Mutating a nanobody against a DUF1828 protein from Anaerobutyricum hallii

The target is a DUF1828 domain-containing protein from Anaerobutyricum hallii, and the sequence used may be just one domain of it. Its site combines an exposed strand edge with a neighboring, largely hydrophobic helix face. All structures and outcomes here come from a prediction model, not from measurement, and real binding may differ.

Target sequence: MRLEGETVLFTDDGYTLNPLYMTGLQLAPAQKKALDSILRQYGVTLNGNALETKSSIETFAQRKHLFLQAIMRVDAFLSDVCLMT

Starting nanobody: QVQLQESGGGLVQPGGSLRLSCAASGTKSSSDDVGWYRQAPGKERELVASIEDYRLNLYAESVEGRFTISRDNVKNTLYLQMNSLKPEDTAMYYCRDEDSDSWGQGTQVTVSS

Numbering is sequential along each chain and follows no antibody scheme. The starting nanobody, which is the first baseline, engages mainly through CDR2. Its Asn57, Tyr59 and framework Glu61 pair backbone to backbone with the target's Thr11, Leu9 and Thr7. Between these, binder Leu56 and Leu58 face the target's hydrophobic surface, while binder Glu52 and Arg55 form salt bridges with target Lys64 and Asp75.

The first variant combines E52V, R55P and N57K in CDR2, and by the model it is about as likely to bind as the baseline. Val52 still touches target Lys64, but the salt bridge passes to binder Asp53. Pro55 keeps only target Tyr15, giving up the arginine's contacts with Ile71, Thr16 and Asp75. Lys57 trades a hydrogen bond to target Asp13 for a salt bridge. Gains and losses may cancel, and the baseline stays.

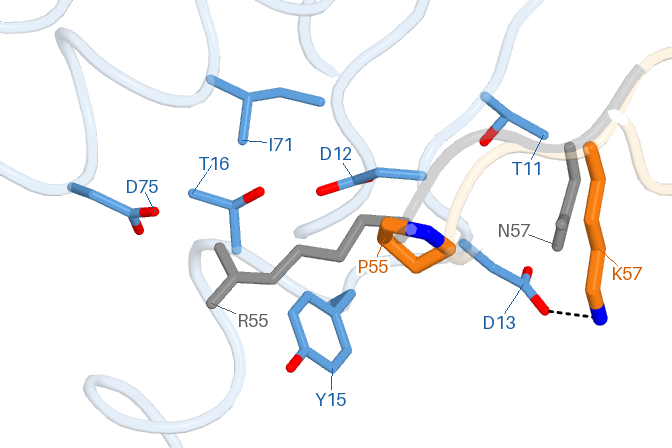
R55P and N57K near target Thr11, Asp13, Tyr15 and Asp75, with old side chains in gray, new ones in orange and target residues in blue. In every panel, a dashed line is a polar contact in that particular model; the discussion ignores those that don't recur across predictions.

Y54G, in CDR2, leaves the nanobody far less likely to bind, and the model cannot place it reliably. Tyr54 only grazes target Leu68 in the baseline, so lost contacts do not explain the drop. Glycine may loosen the loop that presents the neighboring residues. The mutation is dropped.

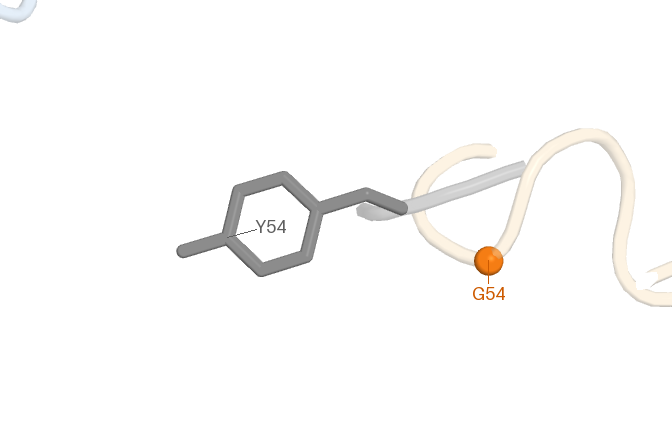
Y54G laid onto the baseline's pose, with no target residue close enough to be drawn.

With E52I, R55N and Y59D together, binding becomes much less likely by the model, and no dependable complex emerges. The CDR2 side chains that formed salt bridges with target Lys64 and Asp75 are gone. Binder Tyr59, which lay against target Leu9, Thr11 and Asp13 and hydrogen-bonded to the last, becomes an acid that Asp13 could repel. Any of these may contribute, and none is kept.

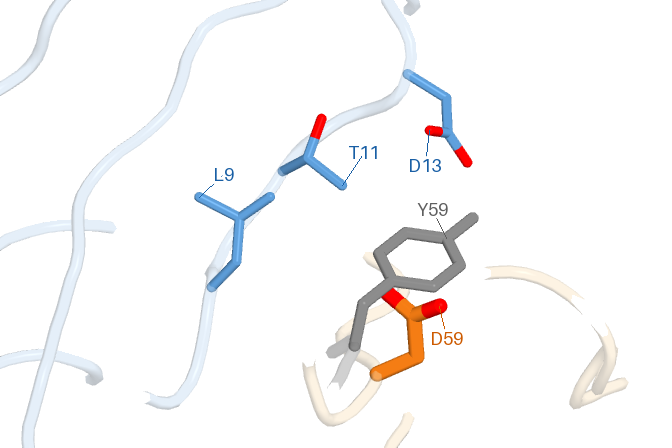
Y59D with target Leu9, Thr11 and Asp13.

The pair E52V and Y59F is also predicted to be far less likely to bind, with no trustworthy placement. Valine removes the charge facing target Lys64, and phenylalanine removes the hydroxyl available to target Asp13. The first variant tolerated Val52, so the trouble may lie in weakening both polar links without a lysine at binder position 57 to compensate. The baseline is unchanged.

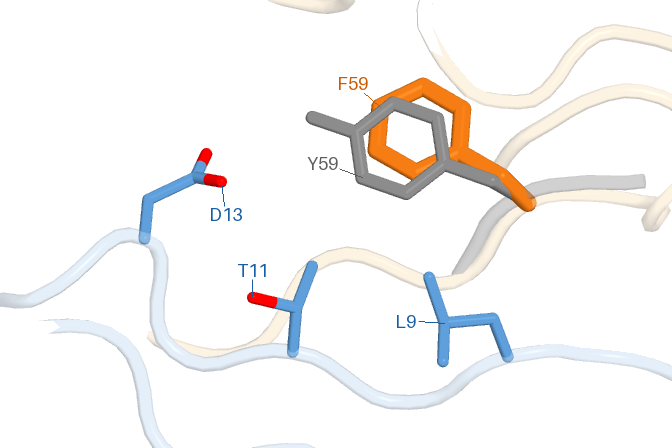
Y59F beside target Leu9, Thr11 and Asp13.

D33E in CDR1 with N57K in CDR2 gives a variant that the model finds more likely to bind. Lys57 keeps the backbone bond to target Thr11, lies along Thr11 and Asp13, and forms a salt bridge with Asp13 where asparagine made a hydrogen bond. Position 33 has no consistent target contact before or after, while framework Leu47 now meets target Leu3. The charge pair is a plausible cause, though the two mutations are not separated. This becomes the baseline.

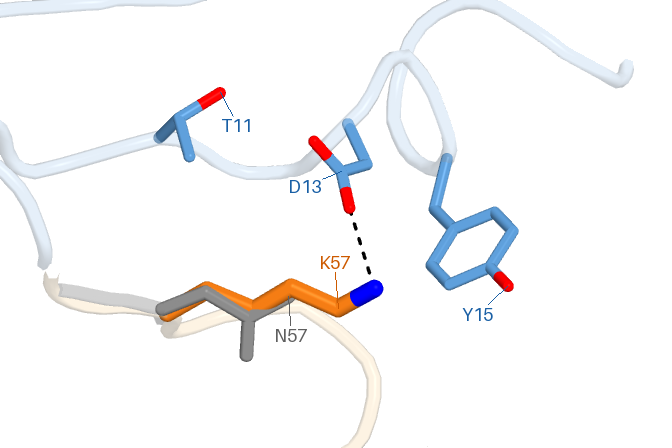
N57K with target Thr11, Asp13 and Tyr15.

Next come L56T and Y59L, which make predicted binding far less likely and leave the pose uncertain. Binder Leu56 had rested on target Lys64, Phe67 and Leu68, a surface that a short, polar threonine probably covers poorly. Leucine at 59 also removes the ring that lay over target Thr11. Their separate effects are unknown, and both are discarded.

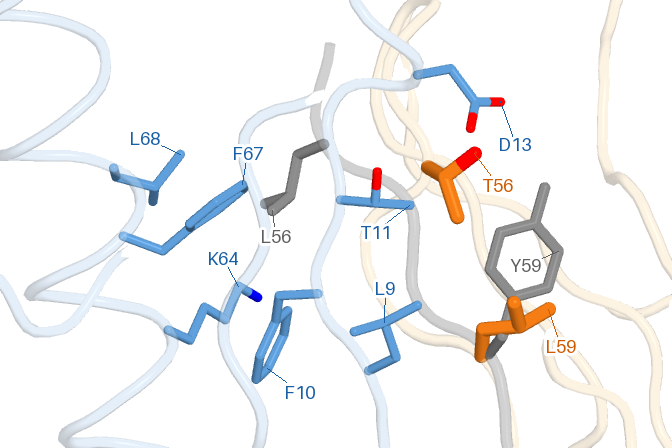
L56T and Y59L laid onto the baseline's pose, near target Leu9, Thr11, Lys64, Phe67 and Leu68.

L58V alone makes the nanobody far more likely to bind, by the model. Valine touches the same target residues as leucine, Val8, Phe10 and Phe60, so the contacts do not account for the gain. Branched at its beta carbon, valine favors an extended backbone and may steady this paired stretch of CDR2. Its smaller size may also let the strands sit more comfortably together. Val58 joins the baseline.

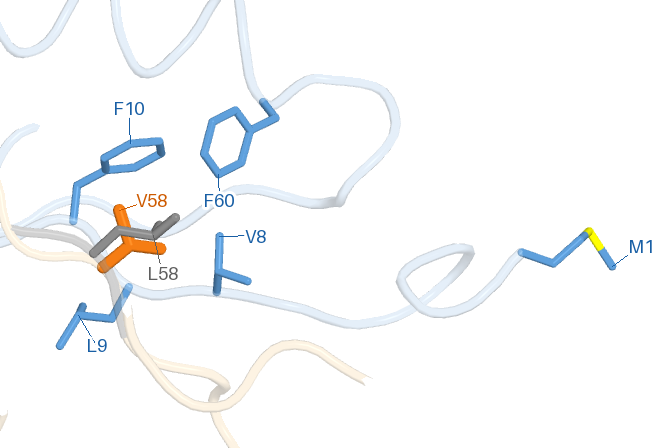
L58V among target Val8, Phe10 and Phe60.

A variant carrying D53G, R55P and Y59F in CDR2 is more likely to bind in the prediction. Position 53 makes no lasting target contact either way. Pro55 keeps target Tyr15 but loses the arginine's reach to Asp12, Thr16, Ile71 and Asp75, and binder Leu56 leaves target Phe10. Phe59 retains the backbone bond to target Leu9 and the contact with Thr11. Its missing hydroxyl may cost little here, since the baseline's tyrosine no longer bonds to Asp13.

Meanwhile the framework gains a hold on the target's N-terminus, with binder Tyr37 against Leu3, Arg45 against Met1, and Glu44 in a salt bridge with Arg2. Glycine and proline may reshape the loop and shift how the nanobody sits, but no single mutation can be credited. All three enter the baseline.

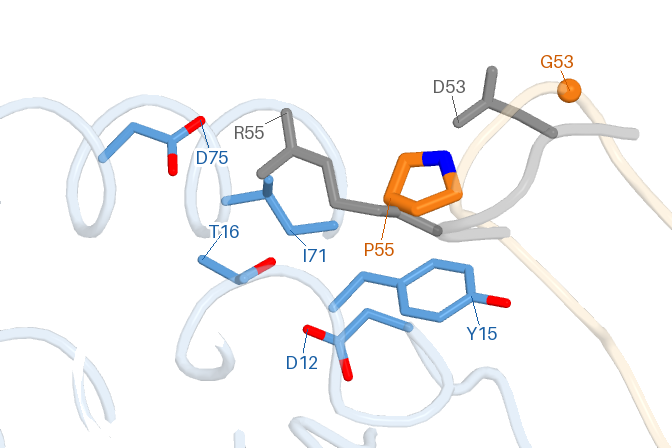
R55P and D53G, with target Asp12, Tyr15, Thr16, Ile71 and Asp75.

L56K lowers the modelled likelihood of binding. Lysine still touches target Lys64 and Phe67 but loses Leu68, and although binder Pro55 picks up target Ile71, the framework contacts with target Met1, Arg2 and Leu3 disappear. A positive charge is probably ill suited to a hydrophobic patch beside another lysine. Leu56 stays.

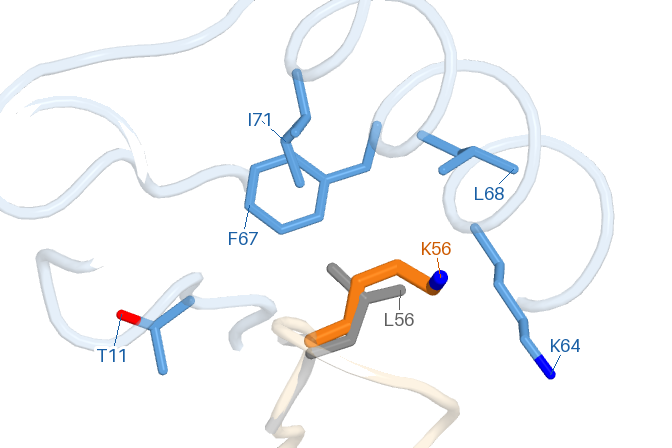
L56K next to target Lys64, Phe67, Leu68 and Ile71.

The E52F variant is less likely to bind, according to the model. Binder Glu52 touches target Phe60 and holds Lys64 through a salt bridge and a hydrogen bond involving the backbone. Phenylalanine instead lies against target Phe10, Lys64 and Leu68, while the framework loses its links to target Arg2 and Leu3. The new hydrophobic contact apparently does not repay these losses, so the glutamate remains.

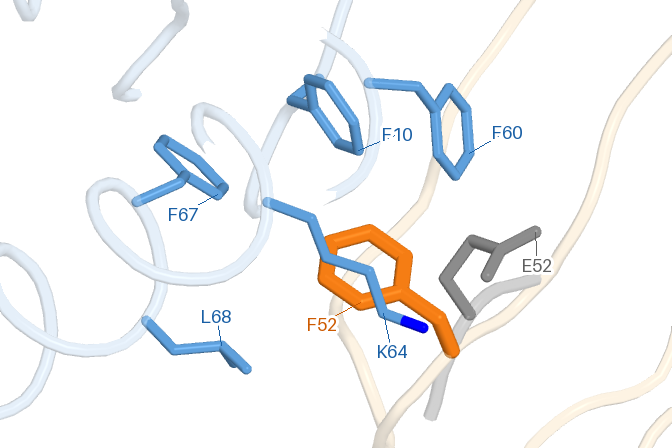
E52F among target Phe10, Phe60, Lys64, Phe67 and Leu68.

Y54W and L56F together are predicted to make binding far less likely. Trp54 touches target Tyr15, as the tyrosine does in this baseline. Phe56 keeps the leucine's partners and adds target Ile71, while binder Glu44 loses its salt bridge to target Arg2. Extra contact evidently need not mean a better fit, but this pair cannot show which mutation is responsible. Neither is retained.

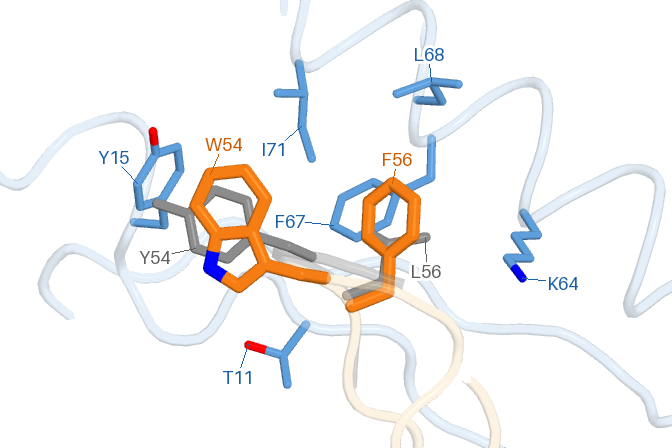
L56F and Y54W with target Tyr15, Lys64, Phe67, Leu68 and Ile71.

On its own, L56F is likewise much less likely to bind, by the model. The ring touches target Phe67, Leu68 and Ile71, but not Lys64. This mutation is enough to account for the preceding drop, perhaps because a rigid ring cannot settle against the helix as leucine does. The baseline holds.

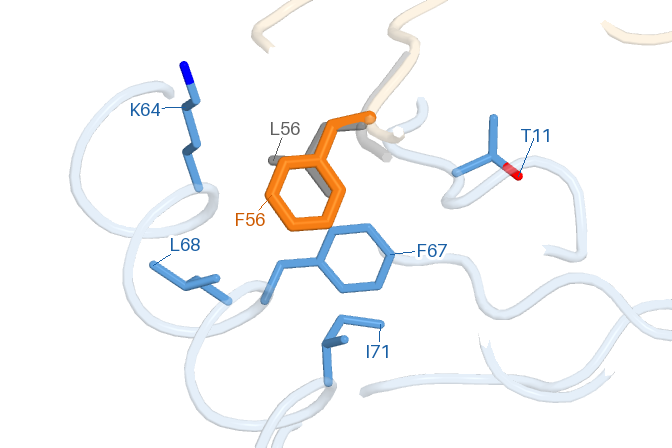
L56F against target Lys64, Phe67, Leu68 and Ile71.

Y54W by itself leaves the predicted chance of binding about the same. Tryptophan meets target Tyr15 just as tyrosine does, so either aromatic seems to serve. The salt bridge from binder Glu44 to target Arg2 is lost without an evident penalty, suggesting that it is not essential. Tyr54 is kept.

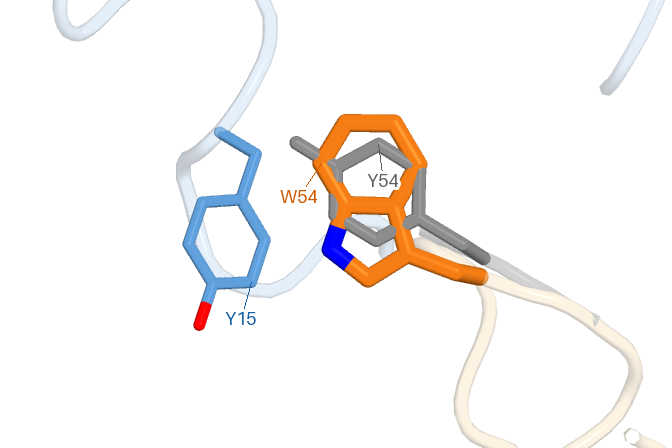
Y54W beside target Tyr15.

With L56Y, the model finds the nanobody far less likely to bind. Tyrosine keeps target Leu68 and reaches Asp12 and Ile71, but loses Lys64 and Phe67. Like phenylalanine, it seems too bulky for the leucine's place and ends up further along the helix. It is set aside.

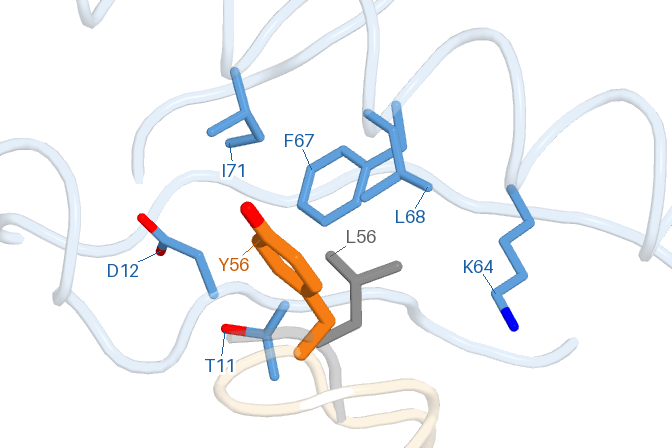
L56Y near target Asp12, Lys64, Phe67, Leu68 and Ile71.

R96K, in CDR3, is neither more nor less likely to bind to any clear degree, by the model. The arginine has no regular target contact, and lysine just brushes target Met1, which binder Arg45 no longer touches. A charge-preserving swap at the rim appears to matter little, and the baseline stands.

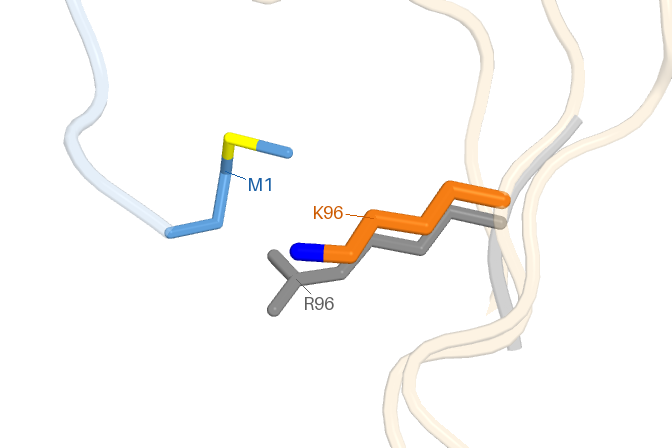
R96K near target Met1.

V58Y sharply reduces the predicted likelihood of binding. Tyrosine touches the same target Val8, Phe10 and Phe60, but the surrounding contacts shift. Binder Leu47 gains target Leu3 and Leu56 gains Phe10, while binder Tyr37 loses Leu3 and Glu52 loses Phe60. Binder Glu44 loses target Arg2 and sits near the like charge of Glu4. Given the earlier result with leucine, the likely reading is that this spot suits a small side chain. Val58 stays.

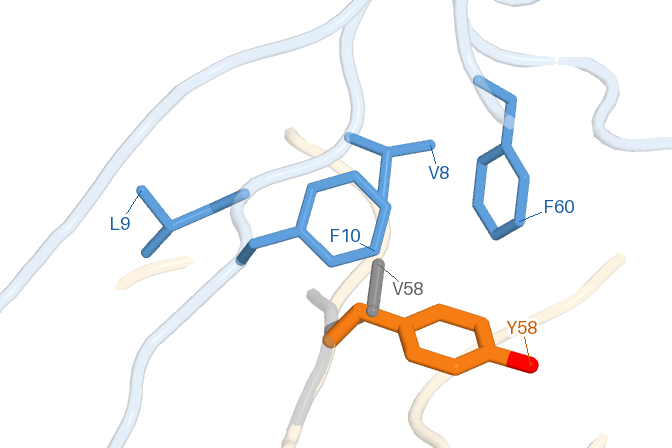
V58Y with target Val8, Leu9, Phe10 and Phe60.

The best design overall carries D33E, D53G, R55P, N57K, L58V and Y59F. By the model it is far more likely to bind than the starting nanobody, and its interface is predicted with confidence. In this complex, binder Glu33 joins Glu52 in pairing with target Lys64, binder Glu61 pairs with target Lys54, and binder Trp103 touches target Met1.

Final nanobody: QVQLQESGGGLVQPGGSLRLSCAASGTKSSSDEVGWYRQAPGKERELVASIEGYPLKVFAESVEGRFTISRDNVKNTLYLQMNSLKPEDTAMYYCRDEDSDSWGQGTQVTVSS

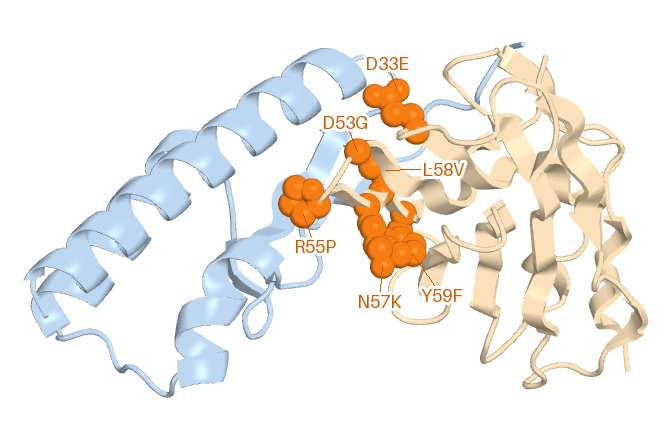
The whole final complex, with the target in pale blue, the binder in pale orange and side chains that differ from the start as orange spheres.

For this target, the predictions favor a binder strand that pairs with the backbone of Thr7, Leu9 and Thr11 and presents closely sized hydrophobic side chains. The clearest preferences are valine at binder position 58, against target Val8, Phe10 and Phe60, and leucine at binder position 56, against target Lys64, Phe67 and Leu68. Around this core, the favored design has an acid at 52 for target Lys64, a lysine at 57 for target Asp13, and aromatics at 54 and 59 for target Tyr15 and Thr11. Framework contacts with the target's N-terminus may add support, while the salt bridge to target Asp75 appears dispensable.

The predictions disfavor aromatics at binder positions 52, 56 and 58, lysine at 56 and glycine at 54. Combinations that remove the ring at 59 also fare badly, though that change is never tested alone. At the core, fit appears to count for more than reaching additional target residues.